# Tuning a nanobody against dihydrofolate reductase

The target is dihydrofolate reductase from Gammaproteobacteria.

Target sequence: MGIKYSLIVAIGKHREMGADNDLLWHLPRDMQFFKETTTGHAVVMGRKSWESIPQKYRPLPNRLNFVLTRDKNYSAEGATVIYDLKEVAQHLEGKNLTCFIIGGAQIYQLALETGLLNEMYVTQVHNTFEEADTFFPFVNWGEWEEEDILEQDKDEKHLYSFNIKKFTR

Starting nanobody, numbered sequentially along the chain: QVQLVESGGGLVQAGGSLRLSCAASGSTFSFPARGWYRQAPGKQRELVATIFDTGSTKYADSVKGRFTISRDNAKNTVYLQMNSLKPEDTAVYYCRHEKQGKFGTVDYWGQGTQVTVSS

All structures and binding outcomes here are computed predictions, and none has been measured experimentally.

## 1. Phe52Asp

For the Phe52Asp variant, the predicted verdict is a severely impaired binder. In the template (the best design so far), CDR2 residue Phe52 rests against the target's Lys157. Aspartate might seem a good partner for lysine, but no reliable bound pose emerges. It probably sacrifices useful ring surface, and the target's Glu156 may repel it.

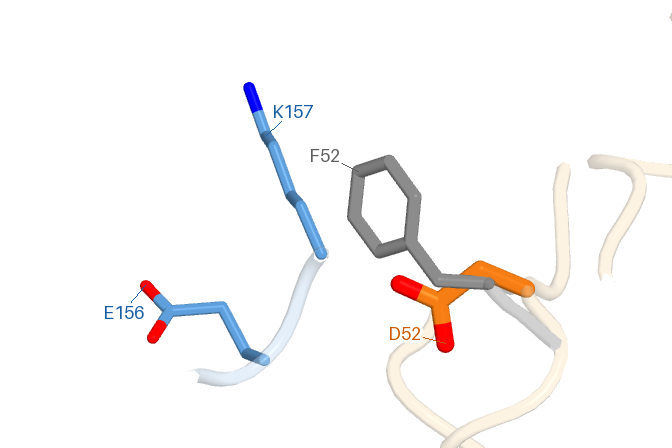
Phe52Asp beside target Glu156 and Lys157, with the old side chain in gray, the new one in orange and target residues in blue. Each close-up shows one of several predicted models, with close polar atoms joined by dashes; the discussion ignores those that don't recur across predictions.

## 2. Gln100Arg

When Gln100Arg is introduced into the template, predicted binding declines. Gln100 in CDR3 touches the target's Leu23, His26 and Met31 and hydrogen-bonds to the backbone of Leu27. With arginine the pose becomes uncertain, perhaps because a longer, charged side chain fits this partly nonpolar site poorly.

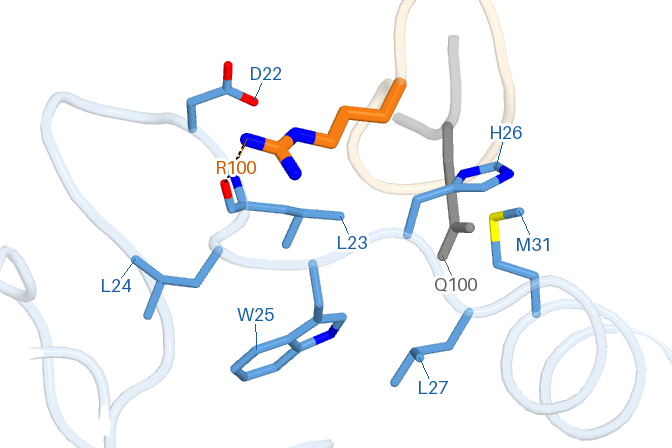
Gln100Arg with target Leu23, His26, Leu27 and Met31.

## 3. Ser56Arg

Introduce Ser56Arg and the model returns a decline in binding. Ser56 in CDR2 lies against the target's Glu156, so arginine could in principle form a salt bridge. The complex cannot be placed with confidence, however, which suggests that an opposite charge nearby is not enough to accommodate the extra bulk.

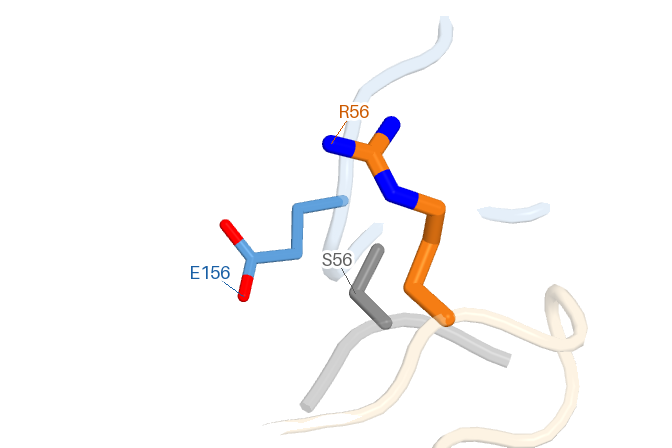
Ser56Arg beside target Glu156.

## 4. Thr54Arg

The Thr54Arg variant is predicted to be a much poorer binder. Thr54 in CDR2 hydrogen-bonds to the backbone of the target's Glu156 and nestles against that residue, Lys157 and Leu159. Arginine yields no dependable pose. It is likely too long to reproduce such a close approach to the backbone.

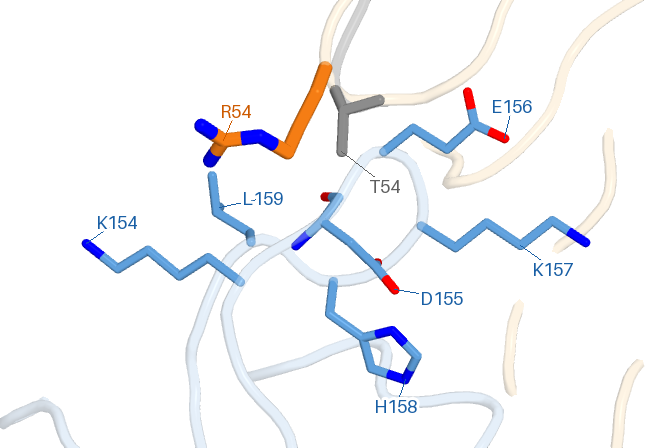
Thr54Arg against the target loop from Lys154 to Leu159.

## 5. Thr54Ile

With Thr54Ile in the template, modelled binding weakens. Isoleucine is branched like threonine and still touches the target's Glu156 and Leu159, but it has no hydroxyl. The backbone hydrogen bond disappears, as does the contact with Lys157, and the binder's Phe52 and Ser56 lose their hold on the same loop. A new hydrogen bond from Gln100 to the target's His26 apparently cannot compensate.

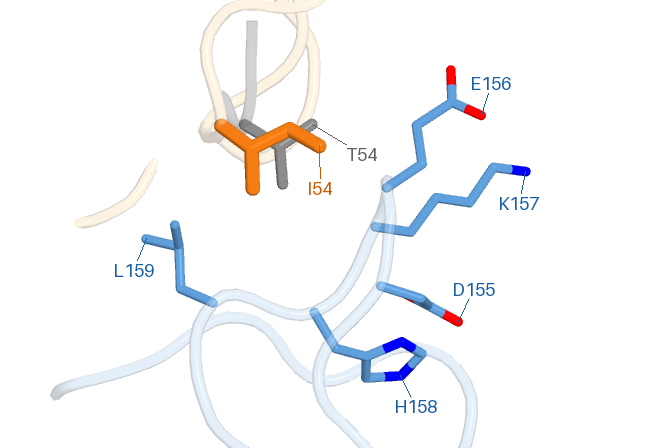
Thr54Ile against the target loop from Asp155 to Leu159.

## 6. Phe103Ser

Make the Phe103Ser mutation and predicted binding falls steeply. Phe103 in CDR3 occupies a largely hydrophobic pocket formed by the target's Phe34, Ser49, Ile53, Leu60 and Ile102. Small, polar serine would leave most of that space empty, a plausible reason why no convincing pose is found.

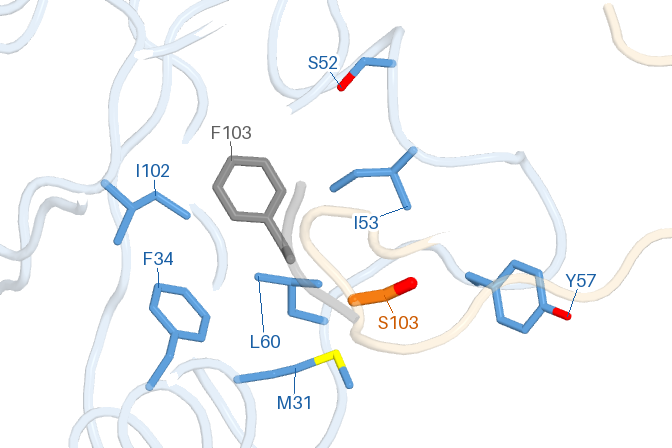
Phe103Ser among target residues including Phe34, Ile53, Leu60 and Ile102.

## 7. Phe52Thr

For Phe52Thr, the computed verdict is an impaired binder. Threonine only grazes the target's Glu156, and the ring's contact with Lys157 is gone. The binder's Thr54 also loses Lys157, although Gln100 gains a hydrogen bond to the target's His26. Together with the aspartate variant, this suggests that position 52 needs a large surface to lay against the lysine.

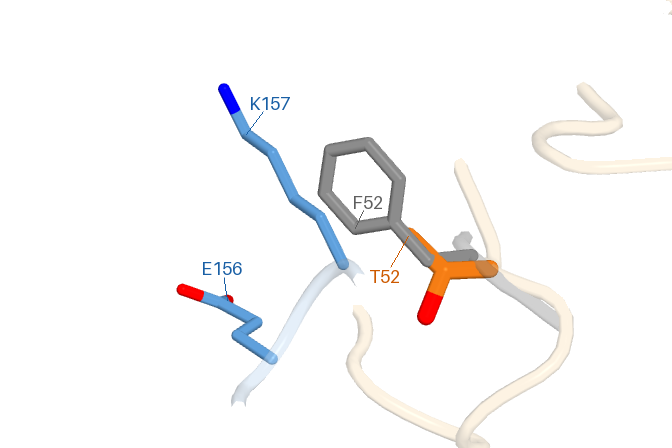
Phe52Thr beside target Glu156 and Lys157.

## 8. Phe103Leu

When Phe103Leu enters the template, predicted binding drops sharply. Leucine preserves hydrophobic character, yet the model cannot settle on a pose. The pocket between the target's Phe34, Ile53 and Leu60 seems to require the size or flat shape of the ring as well.

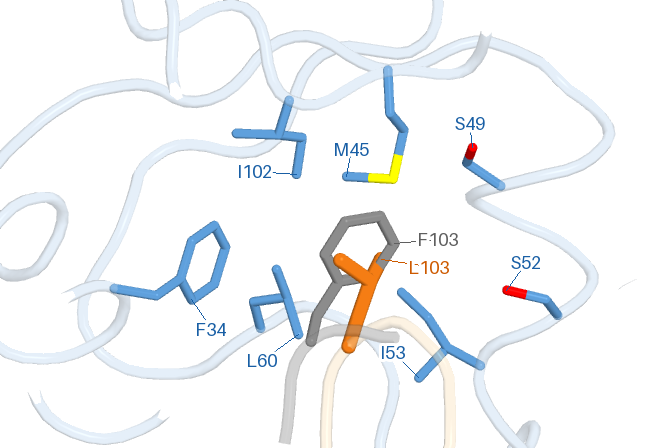
Phe103Leu among target residues including Phe34, Met45, Ile53, Leu60 and Ile102.

## 9. Gln100Leu + Phe103Met

Combine Gln100Leu + Phe103Met and the result is a large decline in predicted binding. Leucine's side chain cannot hydrogen-bond to the target's Leu27 backbone, and methionine puts a flexible chain where a rigid ring filled the pocket. No trustworthy pose results, and the blame cannot be divided between the mutations.

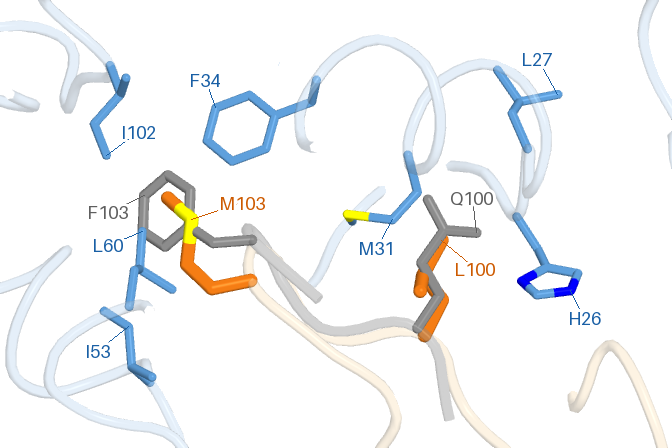
Gln100Leu + Phe103Met with target His26, Leu27, Met31, Phe34, Ile53, Leu60 and Ile102.

## 10. Val106Ile

The Val106Ile variant is predicted to be an improved binder. Both the old and new residues at this CDR3 position lean on the target's Pro54 and Tyr57. Since the partners are unchanged, the extra carbon may simply fit their rings more snugly. This variant becomes the template.

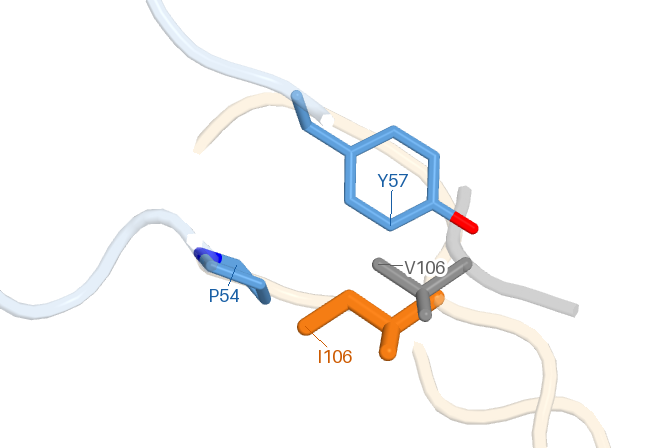
Val106Ile against target Pro54 and Tyr57.

## 11. Phe52Tyr + Phe103Asn

When Phe52Tyr + Phe103Asn is introduced, modelled binding declines. Tyr52 keeps the contact with the target's Lys157, but Asn103 touches only Leu60 in the hydrophobic pocket, and the binder's Lys102 loses the target's Ser52. The underfilled pocket is the likelier cause, though neither mutation is tested alone.

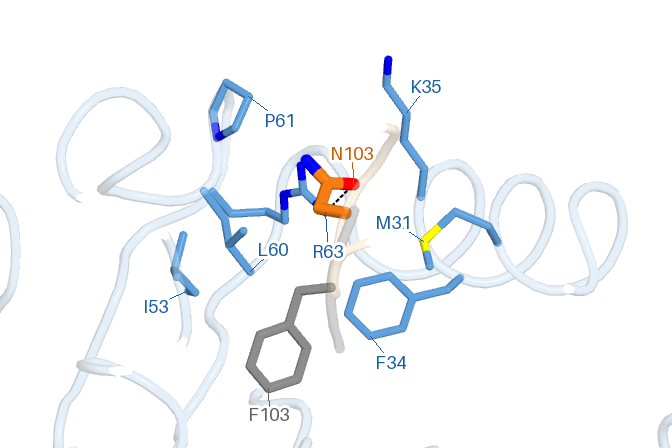
Phe103Asn among target residues including Met31, Phe34, Ile53 and Leu60.

## 12. Thr54Met

Introduce Thr54Met and predicted binding suffers heavily. Methionine offers no hydroxyl to the target's Glu156 backbone, and the bound arrangement is unresolved. Like arginine, it may be too long for the space threonine occupies.

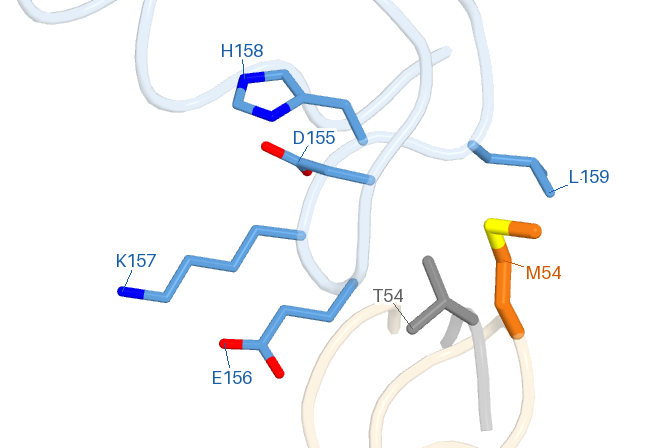
Thr54Met against the target loop from Asp155 to Leu159.

## 13. Thr54Tyr

For Thr54Tyr, the model's verdict is a weaker binder. Tyrosine touches the target's Glu156 and Lys157 but loses Leu159 and the backbone hydrogen bond. The binder's Phe52 and Ser56 also let go of this loop, while its Phe29 gains contact with the target's Asp22. A hydroxyl at the far end of a ring apparently cannot stand in for threonine's.

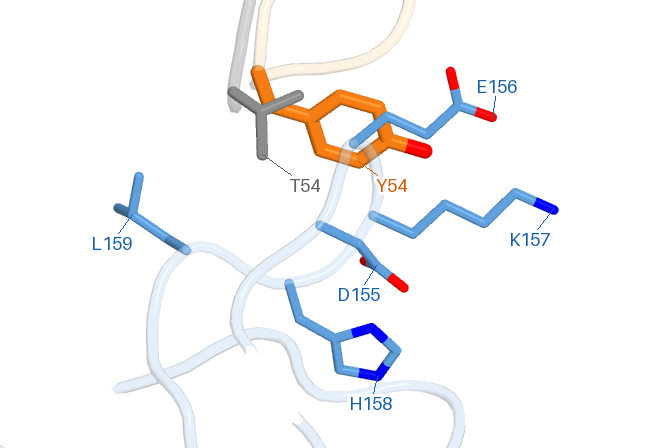
Thr54Tyr against the target loop from Asp155 to Leu159.

## 14. Pro32Ser

With Pro32Ser in the template, predicted binding improves. Serine preserves this CDR1 position's contact with the target's His26. Elsewhere in the binder, Asp53 gains a hydrogen bond to His26 and Thr54 reaches the target's His158. Removing proline frees a backbone NH and loosens the chain, which may let the neighboring loops settle better. This variant is the new template.

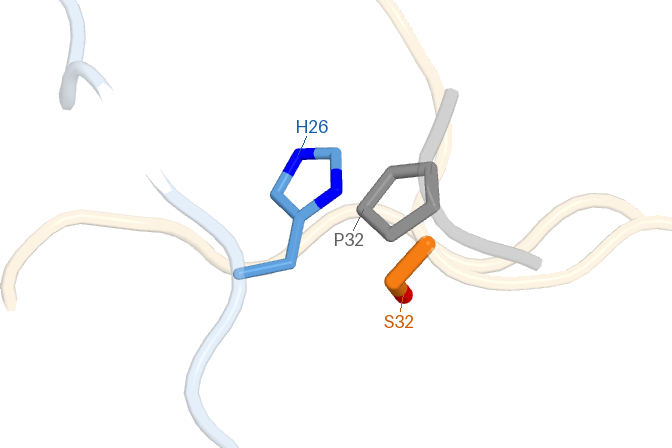
Pro32Ser beside target His26.

## 15. Phe29Tyr

Make the Phe29Tyr mutation and computed binding declines. Either ring at this CDR1 position only brushes the target's Asp22, so the local contacts do not explain the result. The binder's Asp53 does lose its hydrogen bond to the target's His26, hinting at an indirect effect.

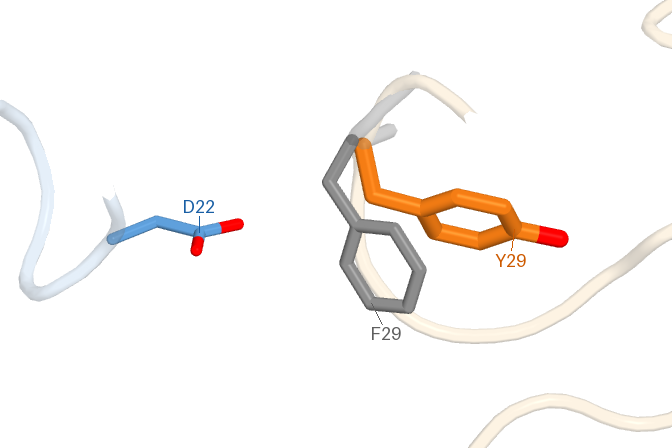
Phe29Tyr near target Asp22.

## 16. Phe29Arg + Gly104Leu

The Phe29Arg + Gly104Leu variant is predicted to be a better binder. Arg29 gives up the faint contact with the target's Asp22 and finds no stable partner. In CDR3, Gly104 merely skims the target's Met31, whereas Leu104 lies against Tyr57 and Leu60. The added hydrophobic contact is a plausible explanation, but neither mutation is isolated. Both are carried forward.

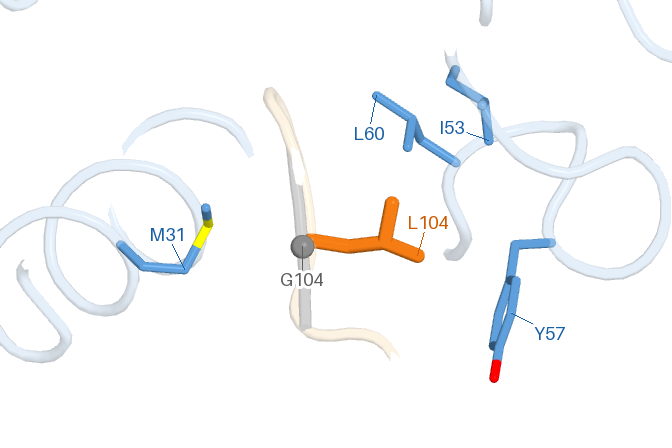
Gly104Leu with target Met31, Ile53, Tyr57 and Leu60.

## The final design

The best design carries Phe29Arg + Pro32Ser + Gly104Leu + Val106Ile. It is predicted to bind far better than the starting nanobody, and its interface is modelled with confidence.

Final sequence: QVQLVESGGGLVQAGGSLRLSCAASGSTRSFSARGWYRQAPGKQRELVATIFDTGSTKYADSVKGRFTISRDNAKNTVYLQMNSLKPEDTAVYYCRHEKQGKFLTIDYWGQGTQVTVSS

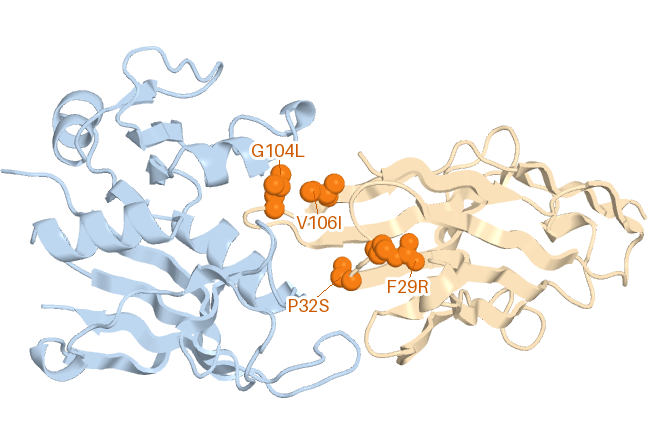
The final complex, with the target in pale blue, the binder in pale orange and side chains that differ from the start as orange spheres.

## What this target wants

In CDR3, the predictions favor keeping Phe103 in the target's hydrophobic pocket, with aliphatic side chains nearby: Leu104 against Tyr57 and Leu60, and Ile106 against Pro54 and Tyr57. They also favor neutral, polar Gln100, which bonds to the target's Leu27 backbone.

In CDR2, they favor an aromatic ring at 52 against the target's Lys157, the compact hydroxyl-bearing Thr54 at the Glu156 backbone, and serine over arginine at 56. In CDR1, Ser32 is preferred to proline. In the final model, its backbone and the binder's Asp53 both hydrogen-bond to the target's His26.

The final model also has salt bridges from the binder's Lys58 to Glu156 and Lys99 to Asp22, and a hydrogen bond from its Lys102 to Asn21, though these lysines are never varied.

The predictions argue against non-aromatic replacements for Phe103, small residues at 52, larger ones at 54, tyrosine at 29 and arginine at 100. They give no support to adding a charge merely because the target has an opposite one nearby.